Side-chain recognition in a minibinder for a Neisseriales protein E-like domain

The target is a protein from Neisseriales that contains a surface-adhesin protein E-like domain. The sequence used here may represent just one domain of it.

Target sequence: MTRWSALAAALLAAPPALAADWLVYEAGEALELAIDRDAVWRENGLVHFVNQERFAERRYDKRYNVRYAIRRSEGWADCGRYRYQLVSSSYHSASGRTLYATLFPLQSYNRSWQPVYEGSVADAMLTRVCELGRSAPNKKSPTP

The site spans several strands, their neighbouring loops and part of a helix, and it mixes aliphatic and aromatic side chains with charged ones. The binder is a helical miniprotein of 64 residues.

Starting binder: EEDYSEEDYEFLDQFNLNLNPKEFKEFLISKGLDPNMTAFDVIKLPEEEMAKLLIEFRKWLESR

Structure prediction before any mutation:
Amino acid sequence: MTRWSALAAALLAAPPALAADWLVYEAGEALELAIDRDAVWRENGLVHFVNQERFAERRYDKRYNVRYAIRRSEGWADCGRYRYQLVSSSYHSASGRTLYATLFPLQSYNRSWQPVYEGSVADAMLTRVCELGRSAPNKKSPTP
Amino acid sequence: EEDYSEEDYEFLDQFNLNLNPKEFKEFLISKGLDPNMTAFDVIKLPEEEMAKLLIEFRKWLESR
């Protein structure tokens, strides 16, 4: 991997550290927050997104008995009403290897539409998601 | 054994991203904590400290 061809080849590879085109919207020593640019698309008037939390120090989730450095959350944004819902989370090693993944049940709080408070982390996230969504591909509805 | 209920975990999952800064600042003041702590500072805490803080915040919101 030496030049422009290496960048193109990266789209075909799935090495442990390679995943997506992360757009960082918050960066600090302890935590980095990013949106996967490659996971943004429009569907049925909503914007799909994947948020990533990268922790400098590994965290432990007692529910799943998992020690992780990265948590990814998949969700949908209603940019017209400025609200979102989360549908899944996954937990990864520092290299990005999946350690645990789960879907939120339909009745969970995460599956209900969440209003966004000004100045919250979600506000910063949705600002980026909705900005990216304006130029993102429009995908046909796959299934109900 | 879990220290937190299923409802507590659902709340914690939601609140990590969508913390109301105005109400949170009022809560911090009421507890004698640093009122300049933001939602971003909260998600950087060790998970047990974050969970404890957010559950206390939920209870404070319900009681006011």

Every structure and binding effect described here is computed, and none has been measured. Each variant is made from the best design so far, the incumbent, and compared with it.

1. Leu17Phe, in the loop after the binder's first helix, ranks about the same as the starting design and is not kept. Leucine rests against target Val121 and forms main-chain hydrogen bonds with Val121 and Ala122. Phenylalanine preserves these and extends its packing to target Glu53, Ala122 and Met125. The ring appears to fit, but the added contact brings no net gain here.

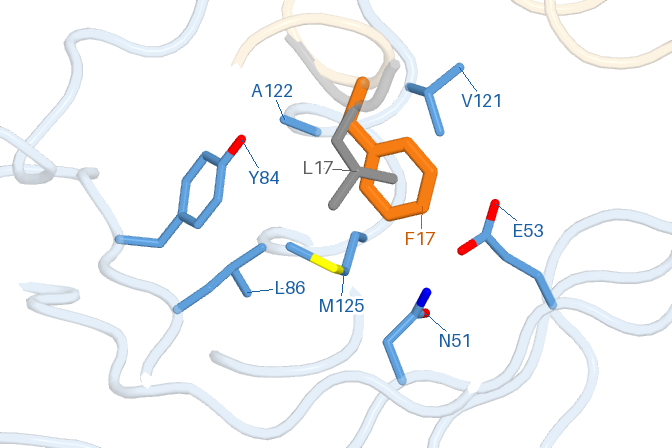
Leu17Phe, with the old side chain in gray, the new one in orange and target residues, including Glu53, Val121, Ala122 and Met125, in blue. The close-ups each come from a single predicted structure, whose polar contacts are dashed; the discussion ignores those that don't recur across predictions.

2. Asn18Glu, in the same loop, is predicted to weaken binding. Asparagine lies among target Tyr84, Tyr117 and Ala122, hydrogen bonding to Ser120 and the backbone of Pro115 and Tyr117. The glutamate variant cannot be placed reliably. A longer, charged side chain with no hydrogen bond donor probably cannot reproduce the amide's network.

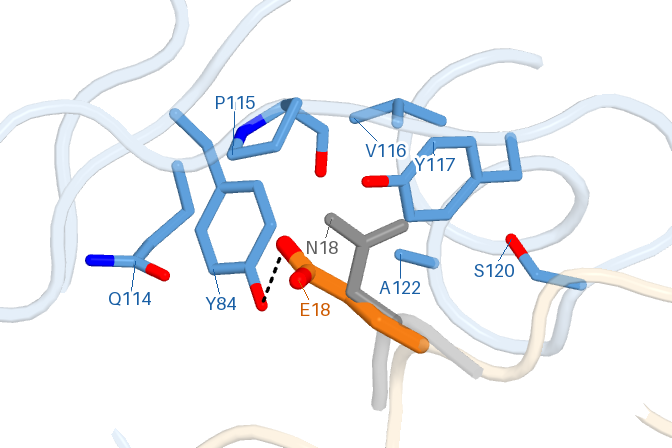
Asn18Glu beside target Tyr84, Pro115, Tyr117 and Ser120.

3. Glu47Leu, in the binder's fourth helix, leaves predicted binding essentially unchanged. Glutamate sits near the like charge of target Asp61, whereas leucine makes simple contact with that residue. Any relief from repulsion may be offset by putting a hydrocarbon beside a carboxylate. Glu47 stays.

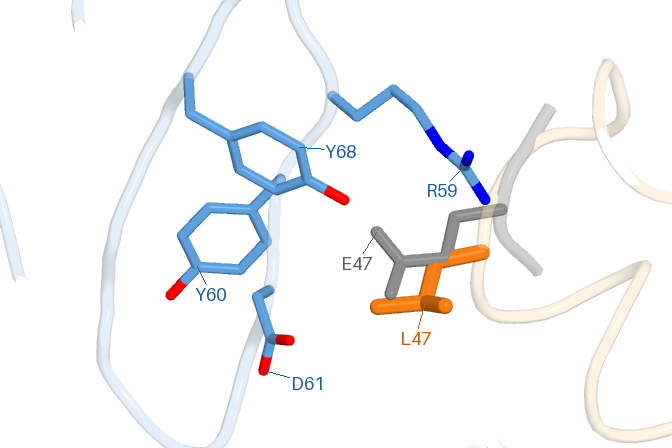
Glu47Leu with target Arg59, Tyr60, Asp61 and Tyr68.

4. With Asp3Pro, near the binder's amino terminus, the ranking hardly moves, and the starting design remains the incumbent. A salt bridge to target Lys62 gives way to packing against the same lysine. The ion pair seems dispensable, as those near a flexible chain end often are.

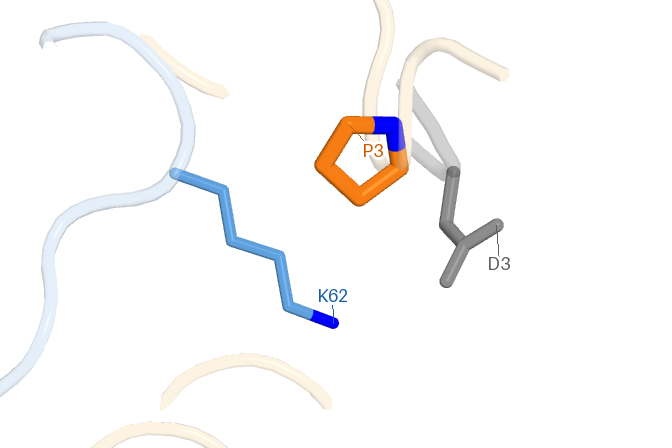
Asp3Pro next to target Lys62.

5. Asp3Arg, Lys44Ile and Leu45Met together are predicted to strengthen binding greatly, and this variant becomes the incumbent. Arg3 gives up the salt bridge to target Lys62. In the third helix, Ile44 meets target Ala30 and Leu31 as lysine did, but offers these nonpolar residues an uncharged partner. The backbones of Ile44 and the adjoining loop residue Met45 now hydrogen bond to target Arg59, which Leu45 only grazed. Better seating of this segment is a plausible cause, although no single swap can be credited.

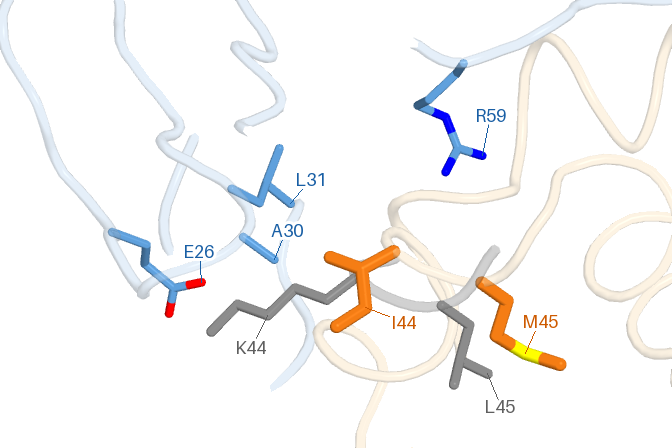
Lys44Ile and Leu45Met with target Glu26, Ala30, Leu31 and Arg59.

6. Leu17Thr ranks far worse than the new incumbent. Threonine still touches target Val121 and retains the main-chain hydrogen bond to Ala122, but the bond to Val121 disappears. Its short, polar side chain branches at the beta carbon, next to the backbone, and may suit neither the loop's shape nor its nonpolar surroundings.

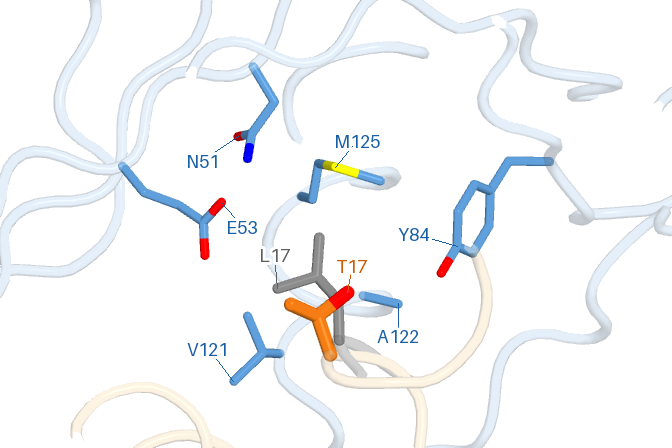
Leu17Thr among target Tyr84, Val121, Ala122 and Met125.

7. The variant combining Glu1Gln, Leu19Phe and Glu48Asn is predicted to bind far worse. At the binder's terminus, Gln1 gains a hydrogen bond to target Lys62, while in the fourth helix Asn48 loses the salt bridge that glutamate made to that lysine. Binder loop position 19 only skims target Tyr117 and Ser120 with either side chain. The lost charge or the added bulk could be responsible, but their effects cannot be separated.

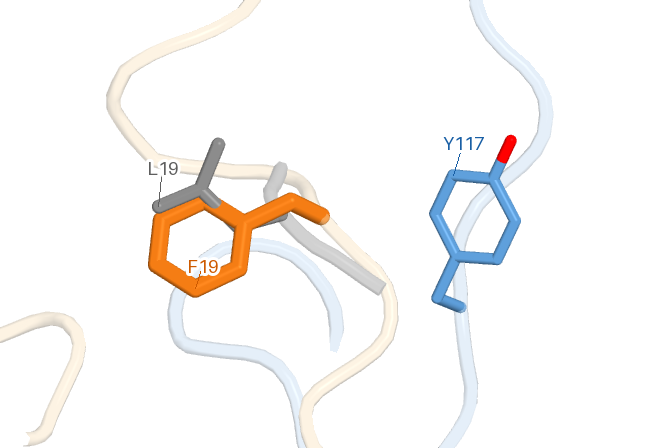
Leu19Phe near target Tyr117.

8. Leu17Met ranks worse. Methionine keeps the main-chain bonds to target Val121 and Ala122 and adds contact with Met125. Nearby, however, binder Gln14 loses its hydrogen bond to the backbone of target Leu86, and binder Asn18 parts from target Tyr84. The extra reach may come at the expense of the neighbours' fit.

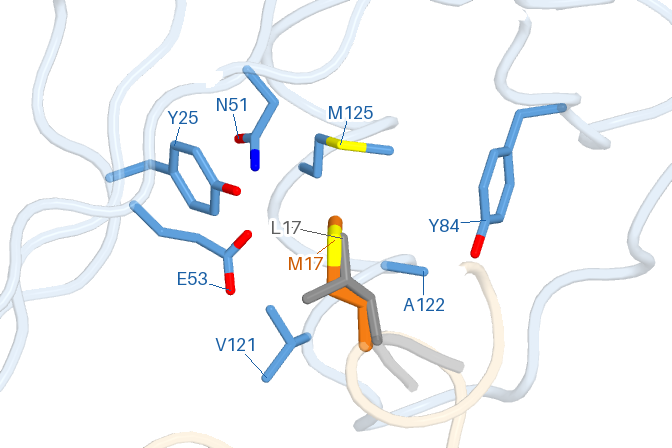
Leu17Met with target Tyr84, Val121, Ala122 and Met125.

9. Asn20Val, just before the binder's second helix, is predicted to weaken binding sharply. Asparagine lies against target Tyr117, and with valine no dependable bound arrangement emerges. That contact alone hardly explains so large a loss. Asparagine may support a turn that the beta-branched valine adopts poorly.

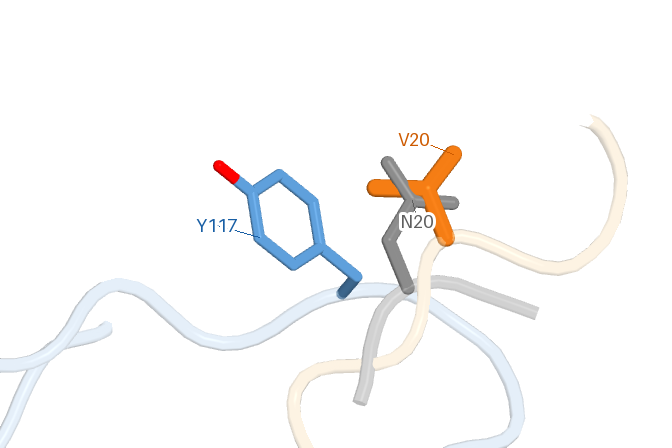
Asn20Val beside target Tyr117.

10. Met50Trp, in the fourth helix, ranks far worse. Both side chains make only glancing contact with target Arg59, yet binder Glu47 loses a salt bridge to that arginine, and binder Gln14 loses its bond to the backbone of target Leu86. The harm looks indirect, perhaps because the bulky indole disturbs the binder's own helix packing.

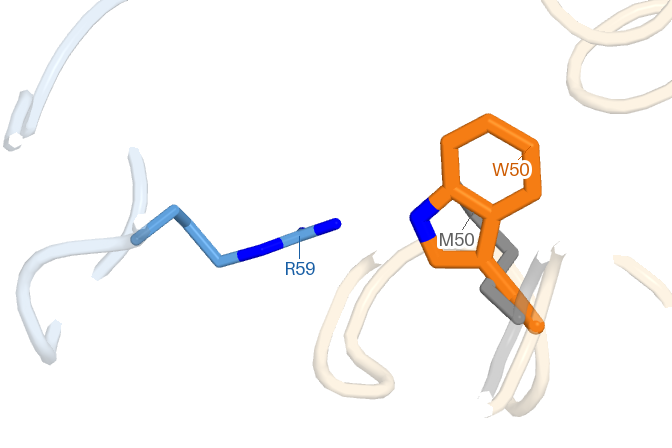
Met50Trp near target Arg59.

11. Swapping Leu17Lys, Met45Glu and Glu47Asp at once gives a variant predicted to bind far worse. Its placement is too uncertain to assign contacts. In the incumbent, Leu17 adjoins target Val121, the Met45 backbone bonds to target Arg59, and Glu47 engages target Arg59, Asp61 and Tyr68. A charge in the nonpolar seat of Leu17 is a likely liability, but the new acid at 45 and the shorter one at 47 may also contribute.

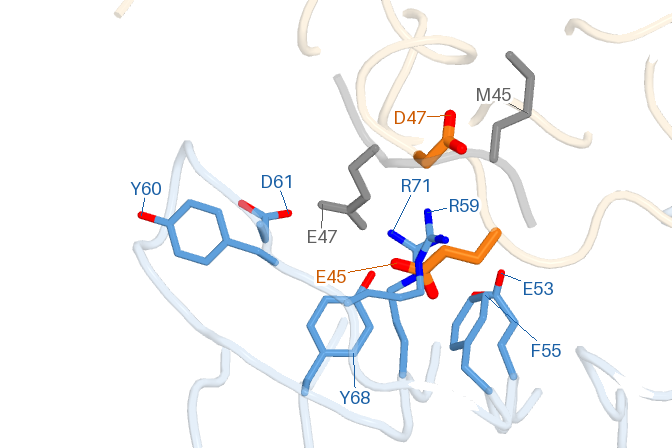
Glu47Asp and Met45Glu, laid onto the earlier design's pose, with target Arg59, Asp61 and Tyr68.

12. A large drop in rank follows Asn18Leu. Leucine is close to asparagine in size, but its side chain cannot hydrogen bond to target Ser120 or the backbone of Pro115 and Tyr117, and the variant finds no reliable position. Taken with the glutamate result, this suggests that the amide's chemistry matters more than filling the space.

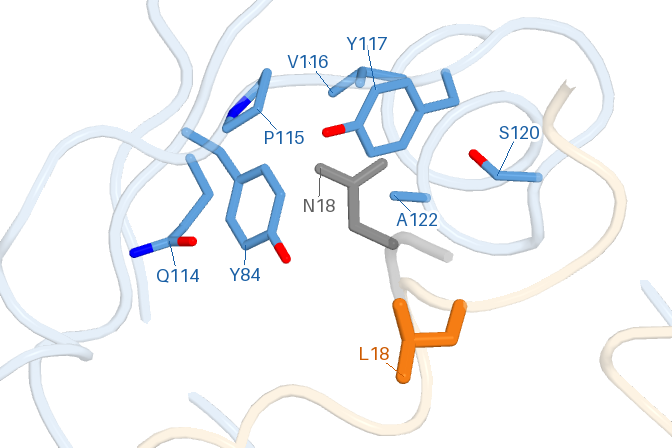
Asn18Leu with target Tyr84, Pro115, Tyr117 and Ser120.

13. Asn16Pro, in the loop after the first helix, is predicted to strengthen binding and is carried forward. Asparagine only brushes target Glu53 and Arg71, whereas proline sets its ring against Val121. The backbone of binder Phe15 gains a hydrogen bond to target Arg71, and binder Leu17 reaches target Tyr84, although binder Gln14 leaves target Leu86. By restricting the backbone, proline may hold the loop in a shape that suits this surface.

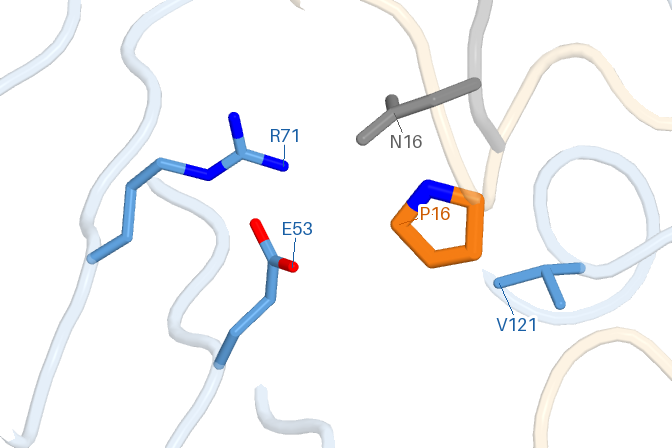
Asn16Pro with target Glu53, Arg71 and Val121.

14. Leu17Phe, now made next to Pro16, ranks better and gives the new incumbent. Leucine at this stage is surrounded by target Tyr84, Leu86, Val121, Ala122 and Met125. Phenylalanine retains them all and reaches Asn51 and Ser73, apparently filling the pocket more completely. Since the same swap is neutral in the starting design, its value depends on the intervening changes, most plausibly the adjacent proline.

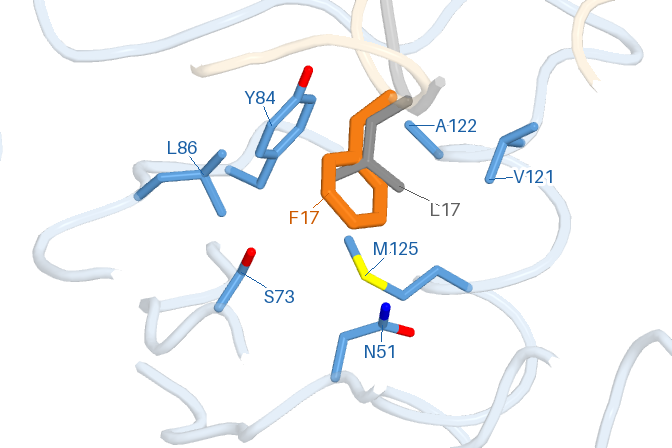
Leu17Phe among target Asn51, Ser73, Tyr84, Leu86, Val121 and Met125.

15. Glu10Gln, in the first helix, makes no appreciable difference to predicted binding and is not adopted. Glutamate has no lasting partner on the target, while glutamine touches target Tyr109. This peripheral contact seems to be worth little.

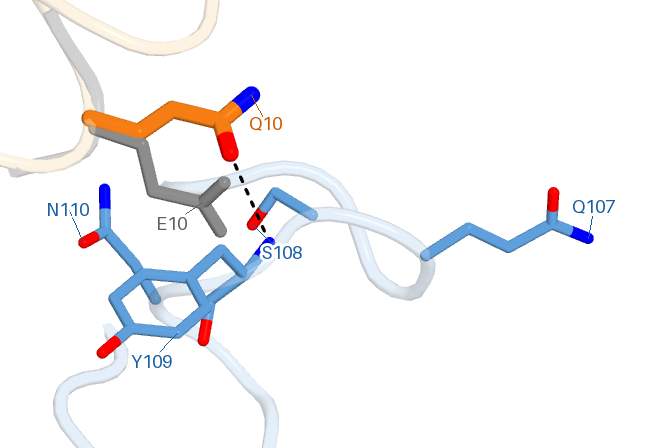
Glu10Gln beside target Gln107, Ser108, Tyr109 and Asn110.

16. Phe17Ile is predicted to bind far worse. Isoleucine keeps contact with target Tyr84, Val121 and Met125 but no longer reaches Asn51, Ser73 or Leu86. Main-chain bonds to target Val121 and Ala122 return, as do several contacts of binder Asn18. However, binder Phe15 loses its bond to target Arg71, and binder Pro16 leaves target Val121. As with threonine, a beta-branched side chain appears to fit poorly.

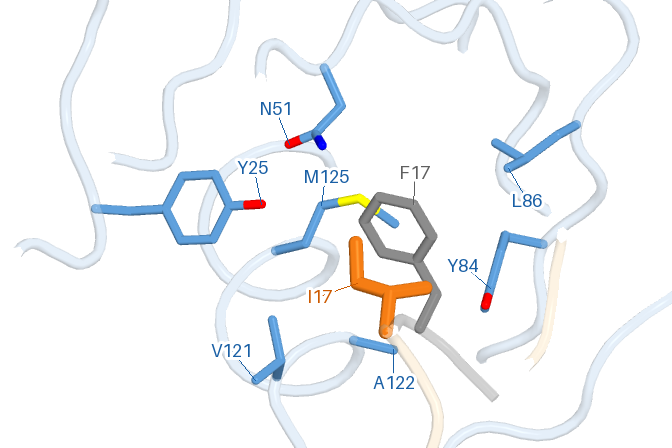
Phe17Ile with target Asn51, Tyr84, Leu86, Val121 and Met125.

17. Phe15Gly, in the same loop, ranks far worse. The backbone hydrogen bond to target Arg71 disappears, although glycine could in principle make it. Binder Gln14, Pro16 and Phe17 also lose contact with target Leu86, Val121 and Ser73, respectively. Phenylalanine may brace the loop from within the binder, where glycine would leave it too flexible.

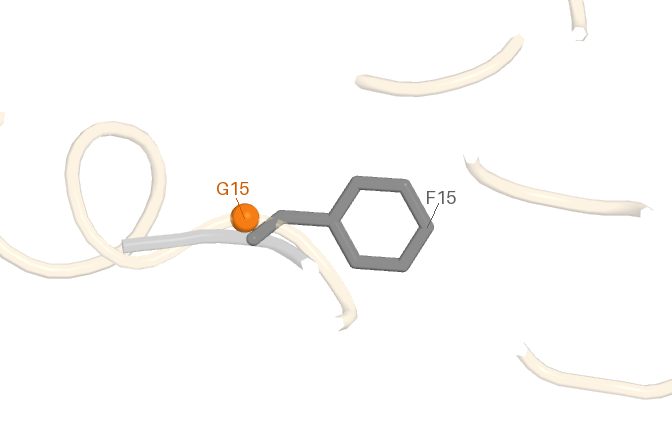
Phe15Gly, with no target residue close enough to be drawn.

The best design overall is variant 14, which carries Asp3Arg, Asn16Pro, Leu17Phe, Lys44Ile and Leu45Met. It ranks far better than the starting design, and its interface is predicted with confidence.

Final binder: EERYSEEDYEFLDQFPFNLNPKEFKEFLISKGLDPNMTAFDVIIMPEEEMAKLLIEFRKWLESR

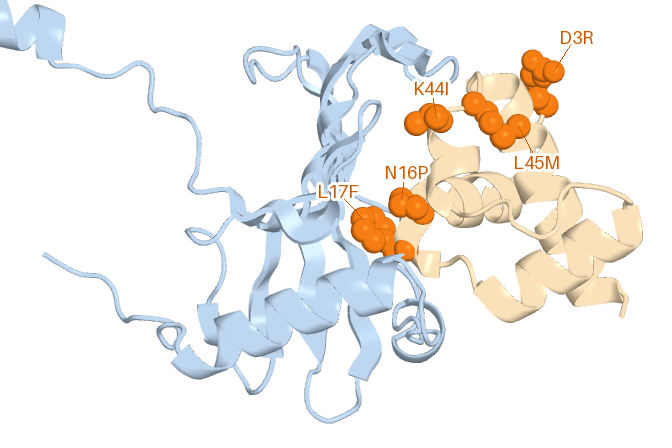
The final complex, with the target in pale blue, the binder in pale orange and the side chains that differ from the start as orange spheres.

The predictions favor a binder loop that presents an aromatic ring to the pocket around target Tyr84, Leu86, Val121 and Met125. Phe17 serves best when preceded by Pro16, with Phe15 offering its backbone to target Arg71. Asparagine is preferred over the replacements tried at binder positions 18 and 20, although those tests precede the proline swap and Asn18 is not among the final design's steady contacts.

A second region favors nonpolar side chains at binder positions 40, 43 and 44, facing target Ala30, Leu31, Leu33 and Phe55, while the binder backbone from 43 to 45 hydrogen bonds to target Arg59. Around these regions, binder Asp13, Glu47 and Glu48 pair with target Arg63, Arg59 and Lys62, respectively. These features rest on modelled contacts and combined swaps, so their individual worth is less certain.

The predictions argue against beta-branched residues, methionine and probably charge at binder position 17, and against glycine at 15, loss of the amides at 18 and 20, and tryptophan at 50. They favor added contact mainly where the surrounding loop stays well seated.